# Tuning a nanobody against a DUF2750 domain protein from Chitinophaga

The target is a DUF2750 domain-containing protein from Chitinophaga. The binder is a nanobody, numbered sequentially along the chain shown.

Target: MIDQEEIDNLLAASALDRVEYCIEQIVEAAQVWVLGTESGFTMFTQDEQGVFPVWPYAEFAELLRTGEEKPEAIALERFLQHYLPHFKEQGYKIAIMPLPTGKGVVVSTHDFAEYIQVAQEADDAF

Starting nanobody: QVQLVESVGGLVQPGDSLRLSCAASGPTFRIYNMAWFRQVPGKEREFVSHIFLESIIVYADSVEGRFTISRDSAKRTVYLQMNTLAPEDTAAYYCAAYLGRRPLSSNPEDFDSWGQGTLVTVSS

The two are predicted to dock like this:
Amino acid sequence: MIDQEEIDNLLAASALDRVEYCIEQIVEAAQVWVLGTESGFTMFTQDEQGVFPVWPYAEFAELLRTGEEKPEAIALERFLQHYLPHFKEQGYKIAIMPLPTGKGVVVSTHDFAEYIQVAQEADDAF
Amino acid sequence: QVQLVESVGGLVQPGDSLRLSCAASGPTFRIYNMAWFRQVPGKEREFVSHIFLESIIVYADSVEGRFTISRDSAKRTVYLQMNTLAPEDTAAYYCAAYLGRRPLSSNPEDFDSWGQGTLVTVSS
């Protein structure tokens, strides 16, 4: 759980700062937050590209909820192994931490997985 | 030790386009962070653009929408497509690389390797 001050800081943050924060927190918590529905997950469109939004905490995902969807946590390993290949097949990319104040940086499923791996190894490196 | 070599710059007129390239060589398995900076004589180096991995890209506000960074990882080369050039874009352009595996901010002090620089002059 995060407080309002942290939320306000990230709402004002640059795109790169949000990317770094999101990946760091996803790796630390070993989970990814998304918007779920009874029948699946919410996808967005950014510049005519279908994107799957991800967040580091429910509180950020909640800022973009507009209907019956709910923030839902997915274990990071499960997200990487089961969901990313499916999104790749469907032609979707990942939007990292979209907020009301700024679109999420859009990355390929490959780059998302690689960035997660890089962040995990940096935590283990000297 | 990574070595960076920029392409030849040029003298162009306002509104023209120019494409710079920077080829990397050295023992690194993969260069995760590559960037472009520029410097007007007598001033500090100014961030232009940064690419992490293949698609995590940041631009300085002054060039966003006009400049495009890209890379060819197989050739270990980064590119800067500069469109709609203006006299204020006149500078020495430097390519930079960080050998670490985390994305960097726009701070030039964090980069490990630098090219020699190439002059771009946009006539006034």

All structures and all verdicts on whether an edit strengthens, weakens or preserves binding come from computation, not from the bench. Whether any of these designs really binds is unknown.

## The site

The target surface considered here combines two helical stretches, one around L16, V19 and E20 and the other running from H110 to E121, with strand residues I96, V105, V106 and V107. The loop residues S14 and S108 complete it. Leucine, valines and Y115 offer nonpolar surface, while E20, D111, E114 and E121 bring negative charge.

The starting nanobody has no reliable modelled pose, so its contacts cannot be assigned at first. Each step makes one edit to the reference, the best design so far.

## Step 1: Y to M at position 32

Position 32 lies in CDR1. The edit replaces an aromatic side chain carrying a hydroxyl with a flexible, nonpolar one. What Y32 touches in the starting design is uncertain.

The variant is inferior by the score, and Y32 stays. M32 has no dependable pose either, so the contacts give no reason; loss of the aromatic ring is one possibility.

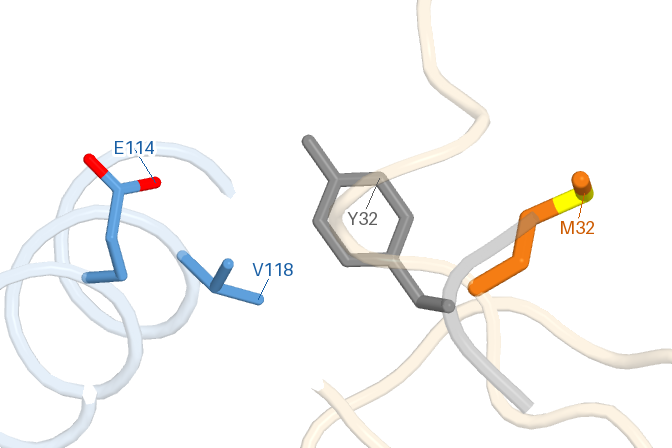
Close-up of Y32M, with the old side chain in gray, the new one in orange and target residues E114 and V118 in blue. The close-ups each come from a single predicted structure, whose polar contacts are dashed; the text follows the consensus of the predictions, so the two can differ.

## Step 2: L to M at position 53

L53 sits in CDR2, and its partners in the reference are also unclear. Methionine keeps the side chain nonpolar but makes it longer and more flexible.

Predicted affinity falls, so the reference keeps L53. No trustworthy contacts are available for M53. The added flexibility may count against it, though this is only an inference.

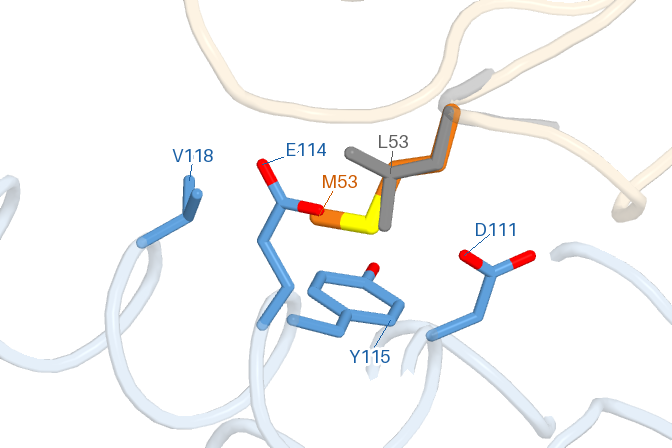
Close-up of L53M, with target residues D111, E114, Y115 and V118.

## Step 3: S to Y at position 55

Also in CDR2, S55 is small and polar. Tyrosine retains a hydroxyl but adds a large aromatic ring. The reference pose is still too uncertain to say what the serine does.

By the score the tyrosine variant is inferior, and the edit is dropped. Its own pose is unclear, but the extra bulk is a plausible cause.

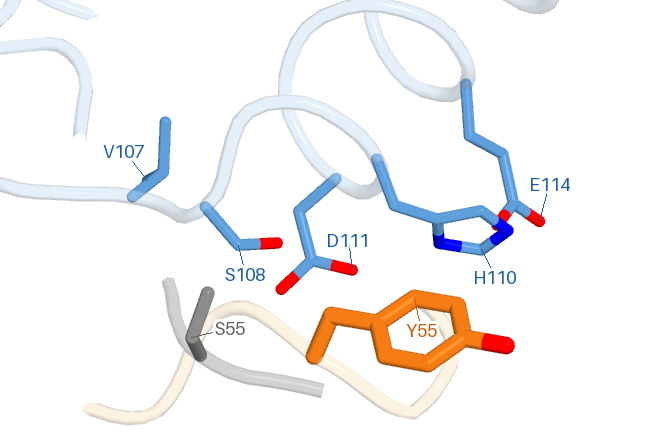
Close-up of S55Y, with target residues V107, S108, H110, D111 and E114.

## Step 4: F to L at position 52

F52, another CDR2 residue, gives up its aromatic ring for a smaller aliphatic side chain. Its contacts before the edit cannot be assigned.

Predicted affinity falls again, and F52 is retained. With no reliable pose for L52, the likeliest reading is that the position benefits from the phenylalanine's size or aromatic character.

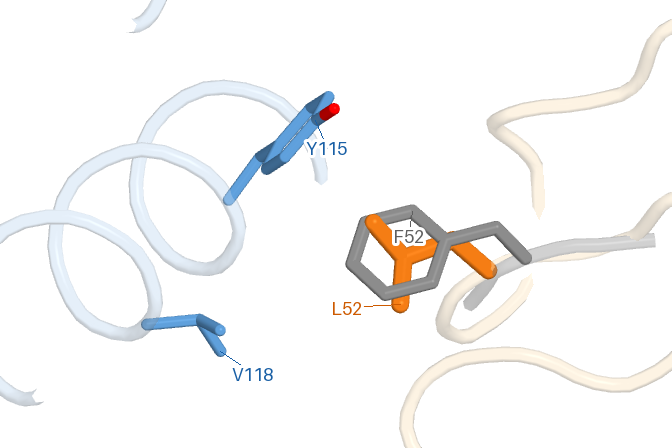
Close-up of F52L, with target residues Y115 and V118.

## Step 5: Y to A at position 98

Y98 is in CDR3. Alanine removes nearly the whole side chain, ring and hydroxyl together. As before, the reference offers no dependable view of the tyrosine's role.

This variant is superior by the score and becomes the reference. A98 itself makes no lasting contact with the target, so direct contact does not explain the gain. Relief from a bulky side chain is possible but unproven.

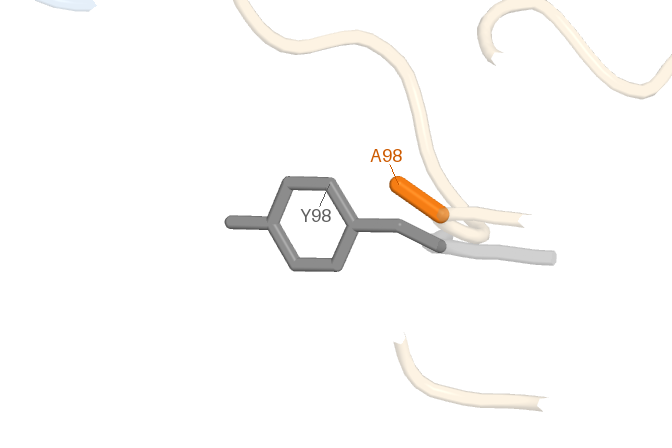
Close-up of Y98A, where no target residue is close enough to be drawn.

## Step 6: R at position 32

With A98 in place, the contacts of the reference can be described. Y32 makes only a marginal contact with the target's E114. This edit replaces it with arginine, which is long and positively charged.

Predicted affinity falls sharply, and Y32 remains. Opposite charge to E114 is evidently not enough in the prediction. R32 has no reliable pose, and the result is compatible with a need for the tyrosine ring.

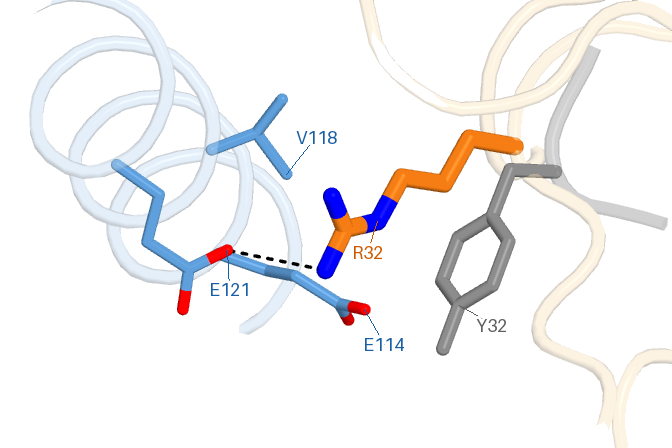
Close-up of Y32R, with target residues E114, V118 and E121.

## Step 7: L to R at position 104

L104, in CDR3, lies against L16, V19, E20 and Y115 of the target. Arginine swaps this nonpolar side chain for a longer, charged one.

The variant is far inferior by the score and is not carried forward. No dependable contacts replace those of the leucine. A charged group is probably a poor match for the nonpolar surface of L16 and V19, even with E20 nearby.

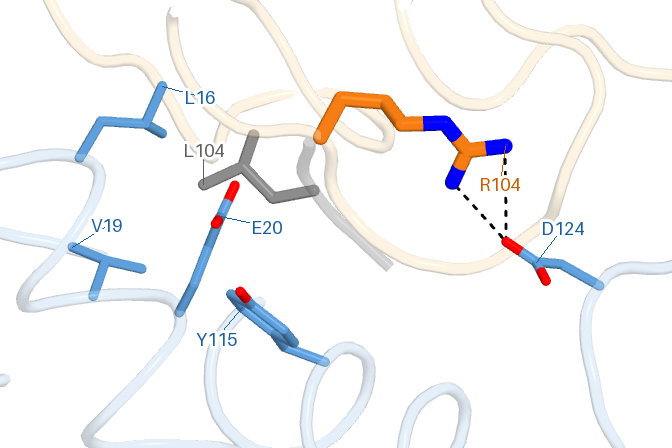
Close-up of L104R, with target residues L16, V19, E20, Y115 and D124.

## Step 8: R to F at position 101

R101 in CDR3 forms salt bridges with the target's E114 and E121 and also rests against V118. Phenylalanine could still offer nonpolar contact, but it carries no charge.

A large drop in predicted affinity follows, and R101 is kept. The variant's pose is not reliable. Loss of the positive charge facing two glutamates is the most direct explanation.

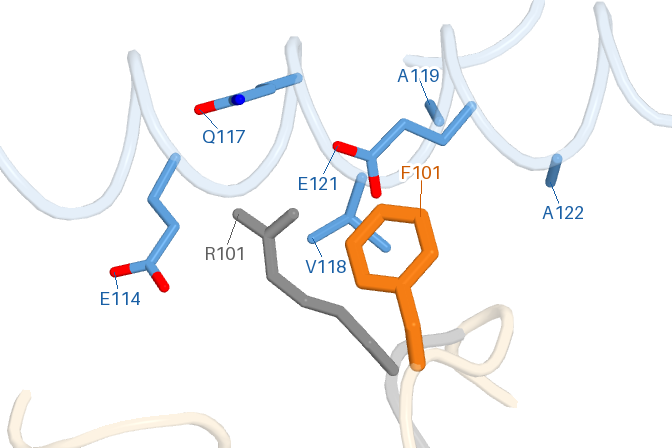
Close-up of R101F laid onto the earlier design's pose, with target residues E114, Q117, V118, A119, E121 and A122.

## Step 9: I to L at position 56

In CDR2, I56 contacts V107, D111 and Y115. Leucine has the same size and the same nonpolar character, but its branch point lies farther along the side chain.

The leucine variant is superior by the score and becomes the new reference. L56 now meets V105, V107 and Y115, exchanging an acidic neighbor for another valine. Elsewhere, S55 gains a hydrogen bond to S108 and V58 reaches V105, while L104 loses V19. The altered shape probably suits this nonpolar patch better.

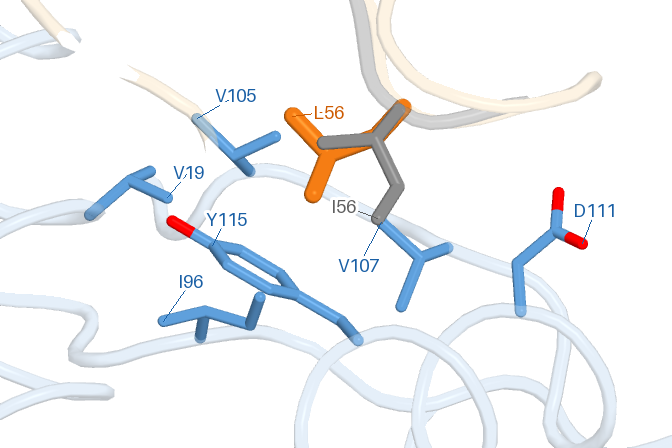
Close-up of I56L, with target residues V19, I96, V105, V107, D111 and Y115.

## Step 10: N at position 32

Y32 now grazes both E114 and V118. Asparagine is smaller, polar and uncharged, with no ring.

Predicted affinity falls by a wide margin, leaving Y32 in the reference. N32 keeps no lasting target contact. The model also loses V58 against V105, the R101 salt bridge with E114, and P103 against A122, although L104 regains V19. The tyrosine's bulk may help support the surrounding interface.

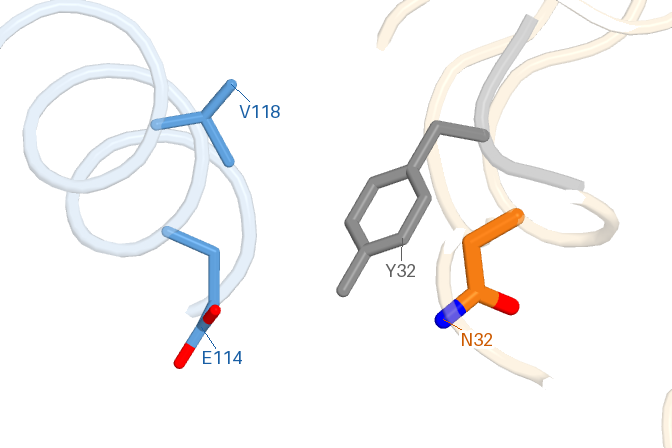
Close-up of Y32N, with target residues E114 and V118.

## Step 11: L to Q at position 104

In the current reference, L104 contacts L16 and Y115. Glutamine is similar in length to leucine but ends in a polar amide.

This edit is far inferior by the score, and the leucine stays. The glutamine has no trustworthy pose. Because it is uncharged, the result suggests that polarity alone is poorly suited to this spot.

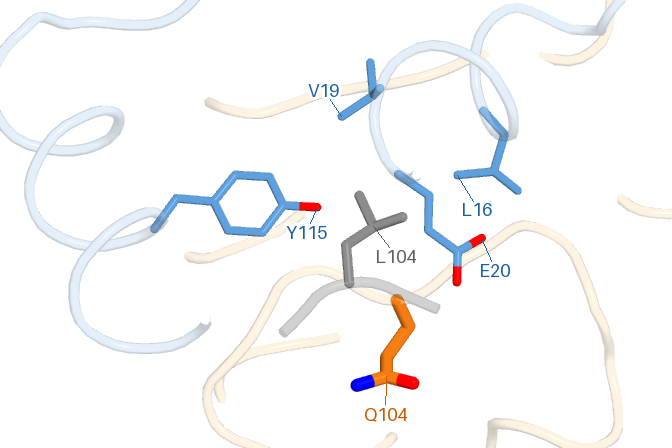
Close-up of L104Q laid onto the earlier design's pose, with target residues L16, V19, E20 and Y115.

## Step 12: S to K at position 105

Next to L104, S105 makes only slight contact with E20. Lysine is much longer and brings a positive charge toward that acidic residue.

Predicted affinity nevertheless drops steeply, and S105 is retained. No confident contacts can be given for K105, and the serine's weak contact does not explain so large a loss. The longer side chain may be hard to accommodate.

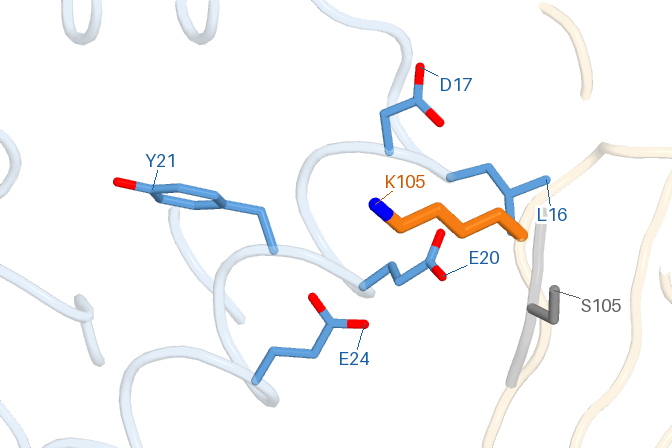
Close-up of S105K laid onto the earlier design's pose, with target residues L16, D17, E20, Y21 and E24.

## Step 13: E to F at position 54

E54 belongs to CDR2 and contacts D111 through a hydrogen bond from its own backbone, not its side chain. Phenylalanine replaces the acidic side chain with a bulky aromatic one.

The variant is far inferior by the score, so E54 remains. Its pose is unreliable. As phenylalanine also has a backbone, the edit does not remove that bonding group outright; the new bulk may instead disturb the loop.

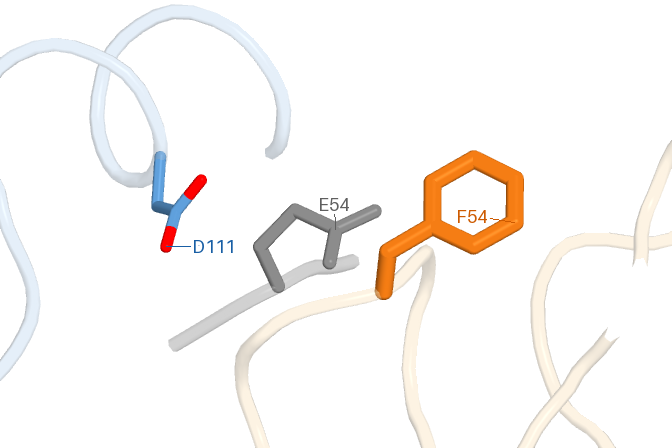
Close-up of E54F, with target residue D111.

## Step 14: R to L at position 102

R102, in CDR3, has a marginal contact with V118. Leucine removes the positive charge and supplies a shorter, nonpolar side chain.

Predicted affinity rises, and L102 enters the reference. It lightly touches Y115 as well as V118, a reasonable match for a nonpolar residue. Yet V58 loses V105, P103 loses A122 and L104 loses L16, so the contacts do not fully account for the improvement.

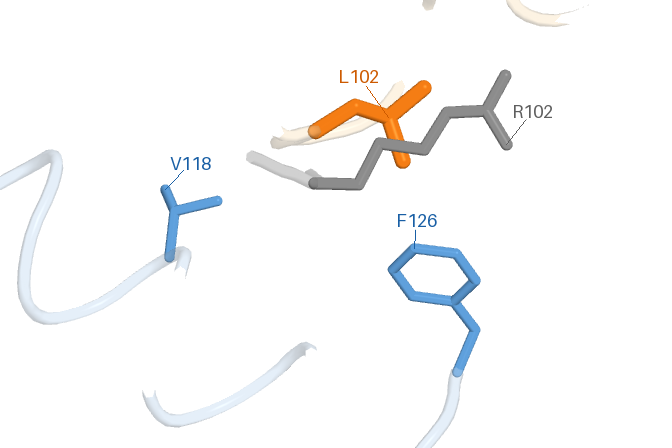
Close-up of R102L, with target residues V118 and F126.

## Step 15: T at position 55

S55 is now seen to be busy. It lies against V107, its side chain hydrogen-bonds to S108, including that residue's backbone, and to D111, and its own backbone also bonds to D111. Threonine keeps the hydroxyl and adds one methyl group.

The threonine variant is far inferior by the score, and S55 stays. Its contacts cannot be assigned with confidence. Since the hydroxyl is preserved, the added methyl probably fits poorly.

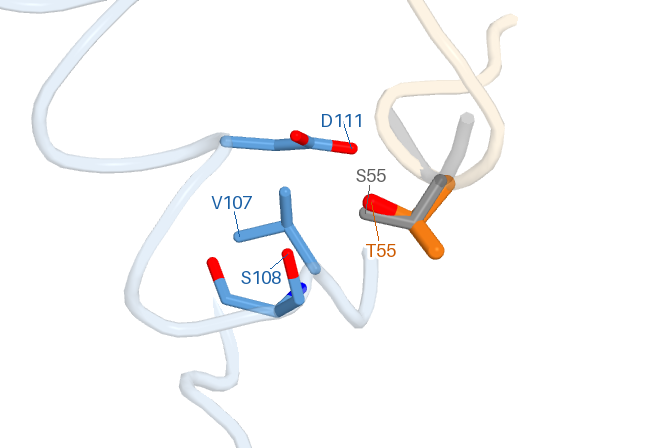
Close-up of S55T laid onto the earlier design's pose, with target residues V107, S108 and D111.

## Step 16: F at position 56

L56 contacts V107 and Y115. Phenylalanine remains nonpolar but is larger, with a rigid aromatic ring.

Predicted affinity falls sharply, and the reference retains L56. F56 has no dependable pose. The ring is probably too large or too rigid for the space that leucine occupies.

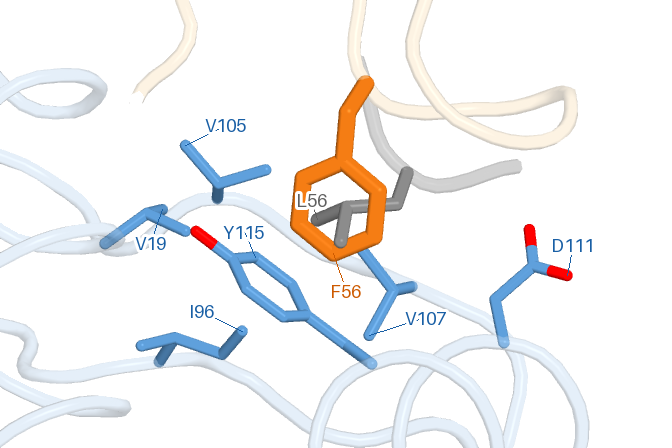
Close-up of L56F, with target residues V19, I96, V105, V107, D111 and Y115.

## The resulting design

The best design overall combines Y98A, I56L and R102L. It is far superior to the starting nanobody by the score, and its modelled interface carries moderate confidence.

Final nanobody: QVQLVESVGGLVQPGDSLRLSCAASGPTFRIYNMAWFRQVPGKEREFVSHIFLESLIVYADSVEGRFTISRDSAKRTVYLQMNTLAPEDTAAYYCAAALGRLPLSSNPEDFDSWGQGTLVTVSS

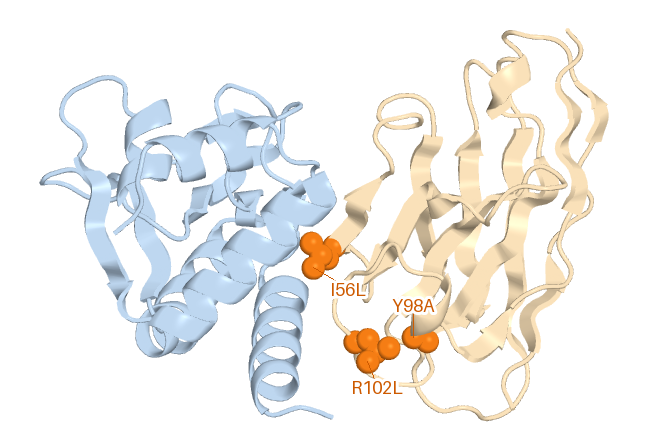
The whole final complex, with the target in pale blue, the binder in pale orange and the side chains that differ from the start as orange spheres.

## What this target wants from a binder

The predictions favor an interface carried mainly by CDR2 and CDR3. In CDR2, position 56 calls for leucine against V107 and Y115: isoleucine is inferior and phenylalanine far more so. Position 55 favors serine, small and able to hydrogen-bond with S108 and D111; both threonine and tyrosine score worse. F52, beside E114, Y115 and V118, and L53, beside D111 and E114, are each preferred to the one alternative tried. E54 bonds to D111 through its backbone, and a bulky aromatic there is best avoided.

In CDR3, R101 should keep its positive charge opposite E114 and E121. L104 should remain nonpolar against V19 and Y115, since both arginine and glutamine are strongly disfavored. Leucine is preferred to arginine at position 102, and alanine to tyrosine at position 98, although contacts leave both gains partly or wholly unexplained. A long, charged lysine at position 105 is disfavored.

Y32 in CDR1 touches little, yet methionine, arginine and asparagine all score worse, so tyrosine is the safer choice. F47 in the framework and V58 in CDR2 add nonpolar contact with L16, but neither was varied. Acidic residues on the target do not make every nearby positive charge helpful: the predictions reward it at position 101, not at 32, 104 or 105.